The target is an archaeal cupin type-1 domain-containing protein.

Target sequence: MLPTMKKSNILSSPVKNVKTDYFTGPVKLHEISGITRPKEHDMYHVIFKKSARTKLHFHTGGQLLIVTNGTGSLVHYKKISAGTTKFKITKTKIINLSCGDVVYIPPKILHTHGSIKKNSIFSHIAINFYSKNNRKSQAVWYESDLRSNVISKIP

Starting binder: SPVIAFGQAALTGKASEKEILSQARAGLRAAKKSGSAQDYQIVLNGLQNVADFNDDVKPEKIEKVVKALIKENDTPEARELLRRVREMIKKQ

All structures and binding effects described here are computed rather than measured.

## Variant 1

Problem: What happens when the binder takes Asn45Met + Gln48Lys in helix 3, plus Ala68Ser in helix 4?

Solution: It is predicted to bind far more weakly, with no reliable placement on the target. Binder Asn45 hydrogen-bonds to the backbone of target Leu11 and Ser13, which methionine cannot mimic, and the new lysine may repel target Lys28. The starting binder remains the working design.

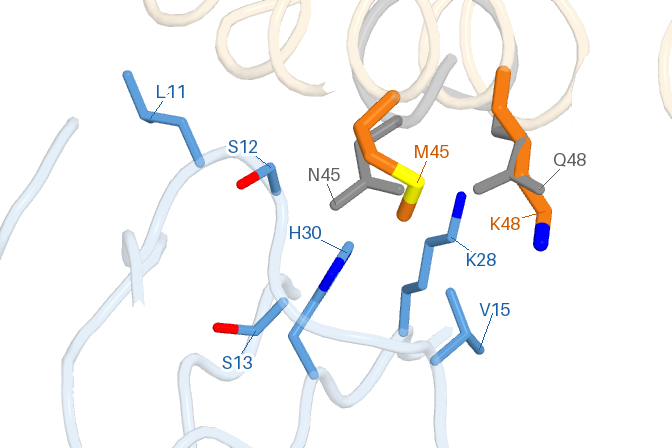
Asn45Met + Gln48Lys near target Leu11, Ser13 and Lys28, with old side chains gray, new ones orange and target residues blue. The close-ups each come from a single predicted structure, whose polar contacts are dashed; some don't hold up in repeat predictions, and the text doesn't count them.

## Variant 2

Problem: How does helix 3 respond to Gln38Phe + Phe53Tyr?

Solution: The pair is predicted to be very damaging. Binder Phe53 rests against target Lys28, Ile47, Lys49 and Ile121, while binder Gln38 only grazes the surface. With no convincing complex to inspect, either edit could be responsible.

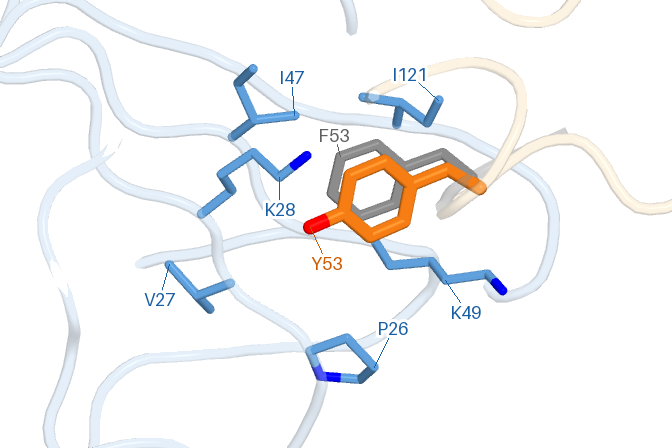
Phe53Tyr, overlaid on the earlier design's pose, near target Lys28, Ile47 and Ile121.

## Variant 3

Problem: What about Asn45Ser + Asn49Asp, one helical turn apart?

Solution: Predicted binding is much weaker, and the binder's position becomes uncertain. Serine may be too short to reach the target backbone, and aspartate would put a charge near the target's hydrophobic Ile47.

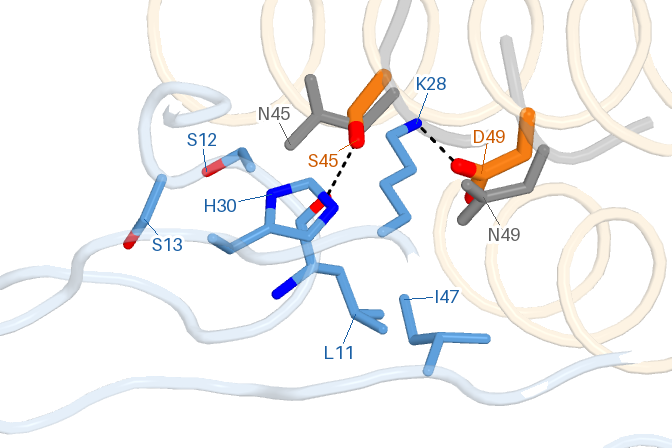
Asn45Ser + Asn49Asp near target Leu11, Ser13 and Ile47.

## Variant 4

Problem: What do two glutamates, Ala30Glu + Gln38Glu, do in helices 2 and 3?

Solution: They are predicted to be tolerated, without gain, so neither is kept. Binder position 30 makes no lasting contact. Glu38, like the glutamine it replaces, merely brushes target Ser8, Asn9 and Ser12, and now Lys7 too.

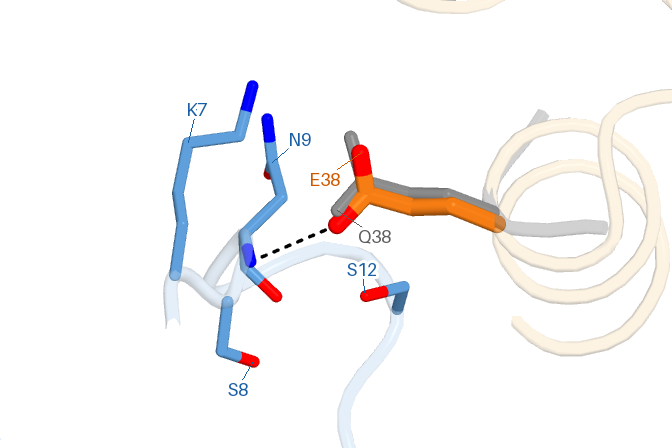
Gln38Glu beside target Lys7, Ser8, Asn9 and Ser12.

## Variant 5

Problem: And Gln38Glu + Val85Phe, with the second edit in helix 5?

Solution: Predicted binding is about the same, and the working design stands. Binder Glu38 hydrogen-bonds to the backbone of target Asn9, which binder Ile42 now also touches, but these additions bring no evident benefit. The new phenylalanine stays off the interface.

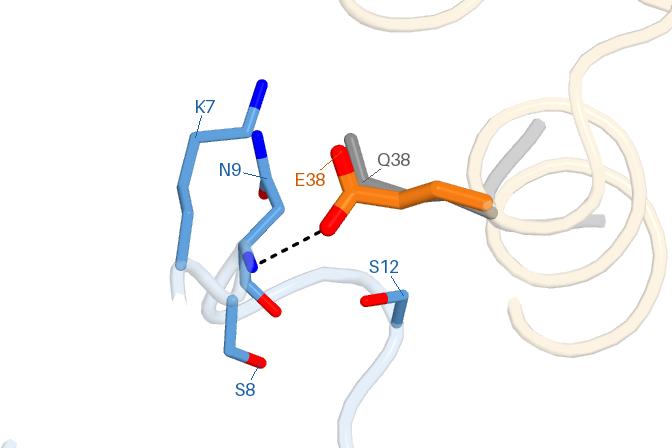
Gln38Glu with target Asn9 and Ser12.

## Variant 6

Problem: What follows from Ile4Val + Asp55Ile, in helix 1 and the loop after helix 3?

Solution: The variant is predicted to bind far more weakly, with no dependable pose. Isoleucine cannot keep the aspartate's salt bridges to target Lys49 and Lys50, and the shorter valine may loosen packing against target Leu11.

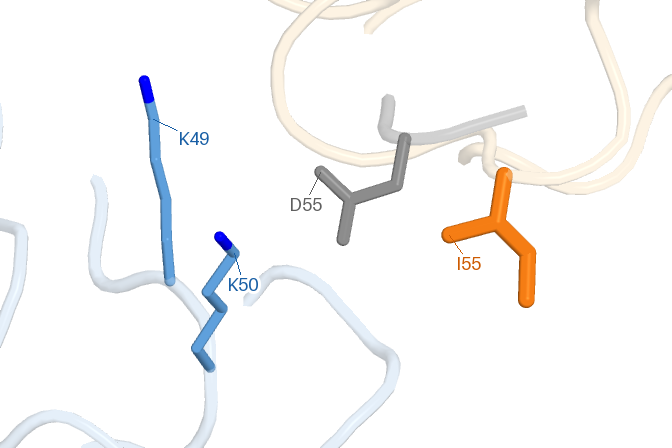
Asp55Ile beside target Lys49 and Lys50.

## Variant 7

Problem: How does Asn49Leu + Asn54Met + Lys61Asn fare, spanning helix 3, the following loop and helix 4?

Solution: It is predicted to bind more tightly and becomes the working design. Binder Leu49 settles against target Ile47, which the asparagine only skimmed. Binder Leu11, Asp52 and Phe53 gain packing on target Asn69, Lys28 and Pro26, respectively, while binder Asn45 loses its packing on target Ser12. The hydrophobic match probably matters most, since the other edited residues make no steady contact, though it is never tested alone.

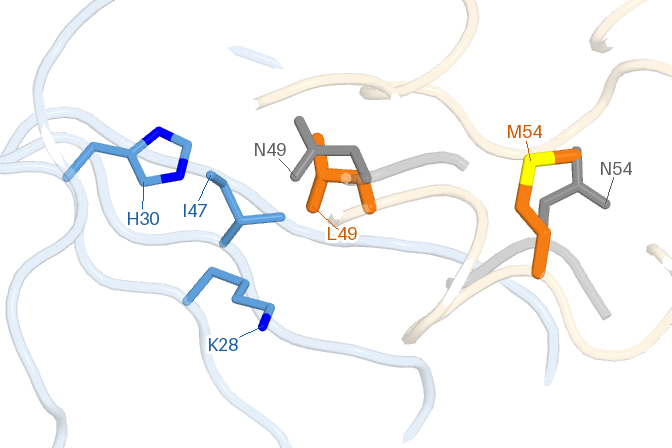
Asn49Leu + Asn54Met, shown with target Lys28, His30 and Ile47.

## Variant 8

Problem: What is the effect of Thr12Tyr + Ile42Leu + Asn45Tyr, in helices 1 and 3?

Solution: The combination is predicted to be severely damaging, leaving no credible pose. Tyrosine at binder position 45 is probably too bulky to preserve the backbone hydrogen bonds, and leucine's different branching may fit target Leu11 and Ser12 less well.

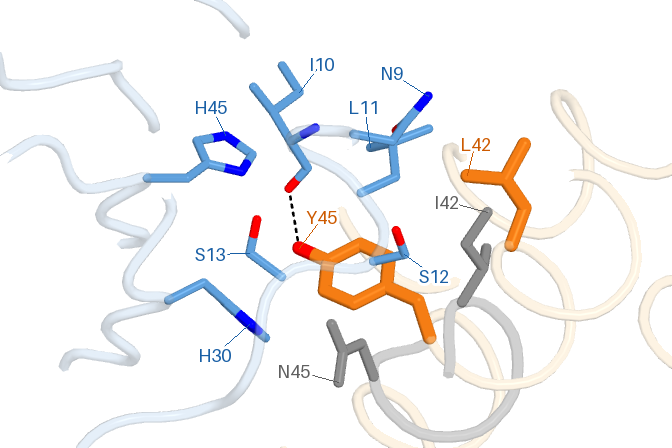
Ile42Leu + Asn45Tyr near target Leu11, Ser12, Ser13 and His30.

## Variant 9

Problem: Where does Ala10Val + Phe53Tyr, also in helices 1 and 3, lead?

Solution: To much weaker predicted binding and an uncertain placement. Binder Phe53 nestles among target Pro26 to Lys28, Ile47 to Lys49, and Ile121. An added hydroxyl may disturb that fit, as might a larger side chain near target Ile121.

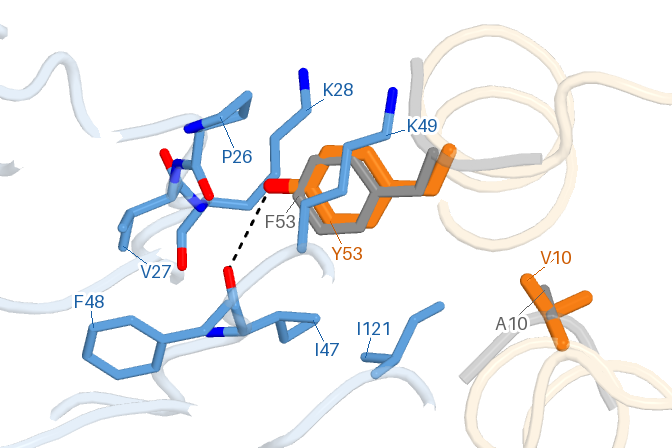
Ala10Val + Phe53Tyr near target Pro26, Ile47 and Ile121.

## Variant 10

Problem: How does the binder take Gln38Glu + Ile62Thr, in helices 3 and 4?

Solution: The pair is predicted to be advantageous, and both edits carry forward. Binder Glu38 now hydrogen-bonds to target Ser12 and lies against it, while binder Thr62 has no stable contact. Because the earlier Gln38Glu variants are neutral, the gain may depend on Thr62 or the changed background.

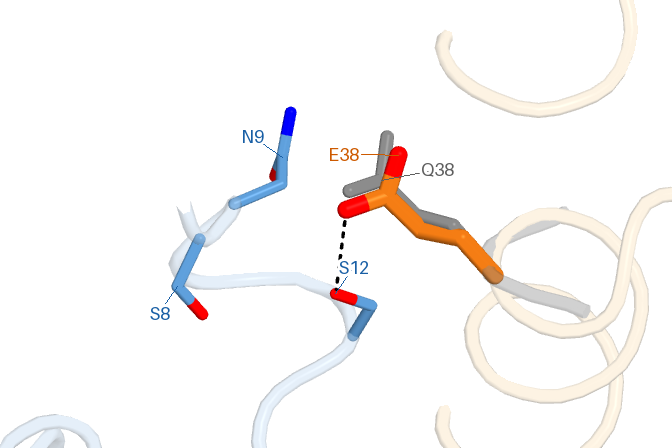
Gln38Glu beside target Ser8, Asn9 and Ser12.

## Variant 11

Problem: What comes of Gly13Arg + Ile42Gln, in the loop after helix 1 and in helix 3?

Solution: Predicted binding weakens sharply, and no clear pose emerges. Glutamine puts a polar amide where isoleucine meets target Leu11, probably spoiling a hydrophobic contact. Arginine might also crowd target Ile121.

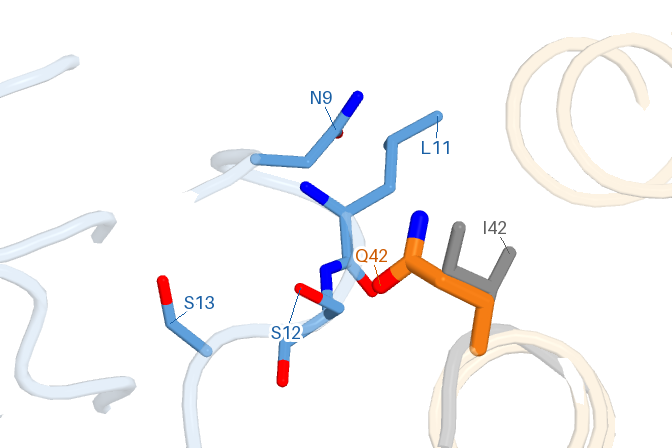
Ile42Gln, overlaid on the earlier design's pose, near target Leu11 and Ser12.

## Variant 12

Problem: What would you expect from Ile4Arg + Asp52Pro + Phe53Asp, in helices 1 and 3?

Solution: The trio is predicted to be very damaging, with no trustworthy placement. Two hydrophobic contact residues become charged. Proline also removes the salt bridge to target Lys28 and may distort the helix, so several causes are plausible.

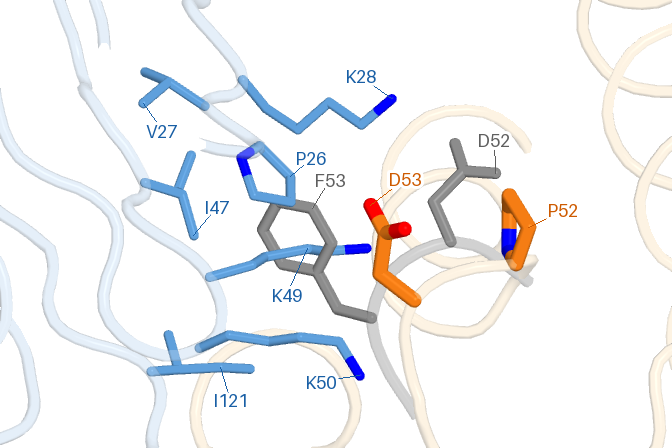
Asp52Pro + Phe53Asp near target Lys28, Ile47 and Lys49.

## Variant 13

Problem: What does Ala10Phe + Glu38Gln do, enlarging a helix 1 residue and restoring glutamine in helix 3?

Solution: The variant is predicted to bind far more weakly, although it keeps a pose. Binder Phe10 gains packing on target Ile121 and a backbone hydrogen bond to target Asn69. However, binder position 38 loses its bond to target Ser12, binder Leu11 leaves target His45, and binder Asp52 loses its backbone bond to target Lys49. The large ring may nudge the interface out of alignment.

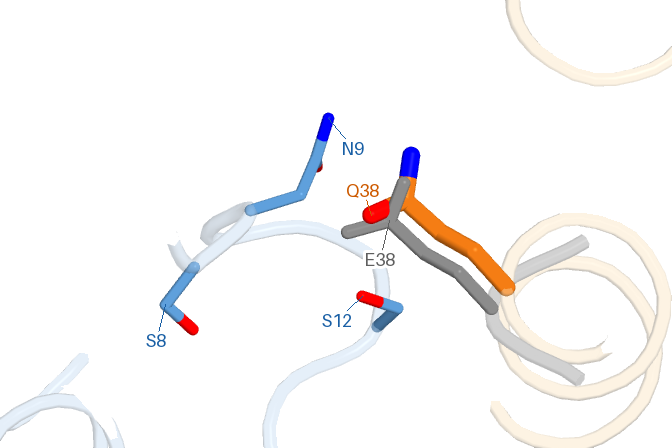
Glu38Gln beside target Ser8, Asn9 and Ser12.

## Variant 14

Problem: How about Gln8Ile + Asn45Gln + Asp52Glu, which alters helix 1 and lengthens two helix 3 side chains?

Solution: Much weaker binding is predicted, without a settled pose. Glutamine keeps the amide at binder position 45, but its extra carbon may misalign the bonds to the target backbone. The other edits could contribute too.

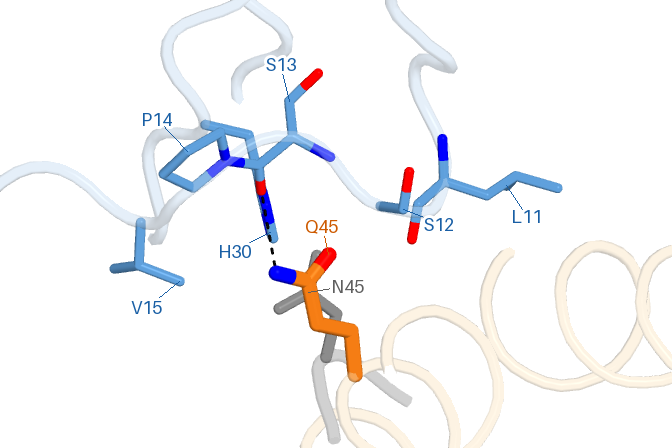
Asn45Gln near target Leu11, Ser13 and His30.

## Variant 15

Problem: What happens with Asp52Glu + Phe53Tyr at the end of helix 3?

Solution: The variant is predicted to bind more weakly. Binder Glu52 keeps the salt bridge to target Lys28 but loses the packing there. Binder Tyr53 hydrogen-bonds to the backbone of target Lys28 and Ile47, yet gives up target Pro26 and Val27. Tyrosine can therefore fit, but its new bonds apparently do not repay the lost packing.

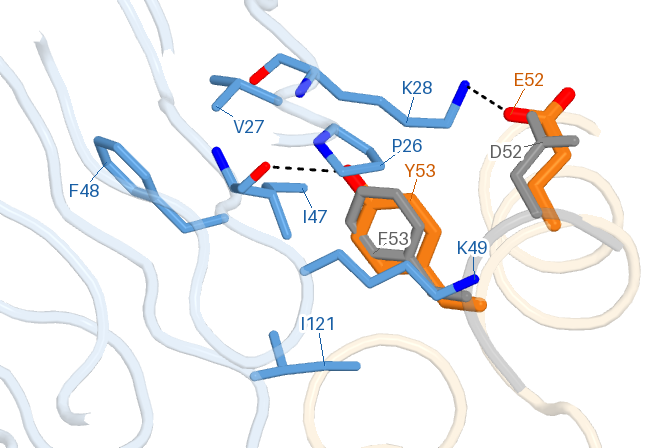
Asp52Glu + Phe53Tyr near target Pro26, Val27, Lys28 and Ile47.

## Variant 16

Problem: How does Gln41Arg + Asp55Gly, in helix 3 and the following loop, compare?

Solution: It is predicted to be damaging. Arginine touches target Ser12 as glutamine does, but glycine forfeits the salt bridge to target Lys49. That loss probably outweighs a new bond from binder Glu38 to the backbone of target Asn9.

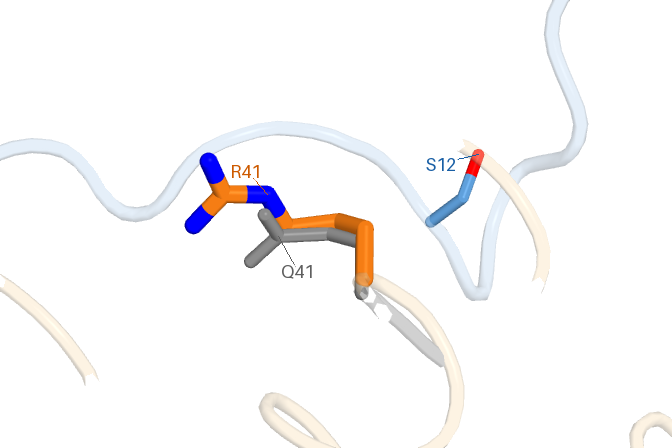
Gln41Arg beside target Ser12.

## Variant 17

Problem: What do Gln48Asp + Met88Lys bring to helices 3 and 5?

Solution: Tighter predicted binding, so both join the working design. Where glutamine only grazed the target, binder Asp48 lies against target Lys28 and forms a salt bridge with it. This charge pairing is the likelier cause, since binder Lys88 makes no steady contact, but the edits are not tested separately.

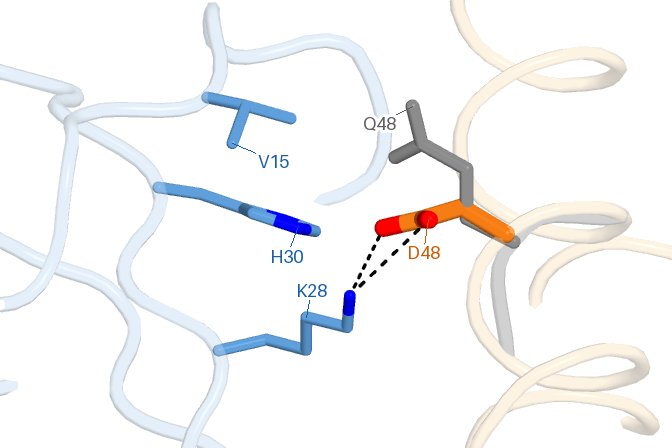
Gln48Asp near target Val15, Lys28 and His30.

## What the target wants

The best design overall is predicted to bind far more tightly than the start and carries Gln38Glu + Gln48Asp + Asn49Leu + Asn54Met + Lys61Asn + Ile62Thr + Met88Lys.

Final binder: SPVIAFGQAALTGKASEKEILSQARAGLRAAKKSGSAEDYQIVLNGLDLVADFMDDVKPENTEKVVKALIKENDTPEARELLRRVREKIKKQ

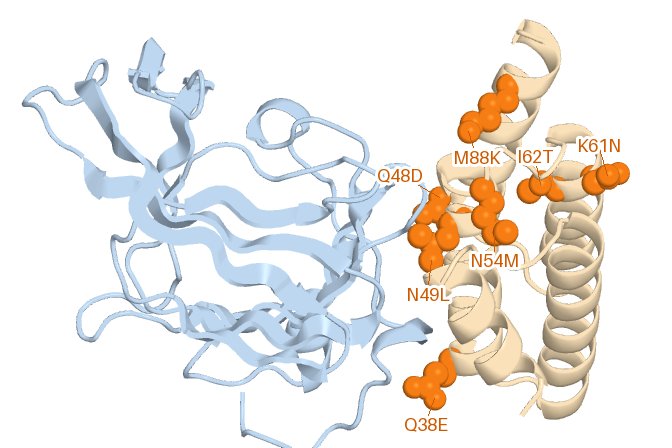
The final complex, with the target pale blue, the binder pale orange and side chains that differ from the start as orange spheres.

The predictions favor hydrophobic side chains over two patches. Binder Ile4 and Ile42 cover target Leu11, while binder Leu11, Leu49 and Phe53 gather around target Ile47.

They also favor well-placed polar groups. Binder Asn45 bonds to the backbone of target Leu11 and Ser13, and binder Glu38 and Gln41 meet target Ser12. Acidic side chains suit the lysines: binder Asp48 and Asp52 pair with target Lys28, and binder Asp55 with target Lys49 and Lys50. Binder Arg84 remains near target Lys28, a possible repulsion left untested.

The predictions argue against replacing binder Ile4, Ile42, Asn45 or Phe53, even with close relatives, against changing Asp52 or Asp55, and against enlarging Ala10. Every variant combines edits, so these preferences are inferred from recurring patterns.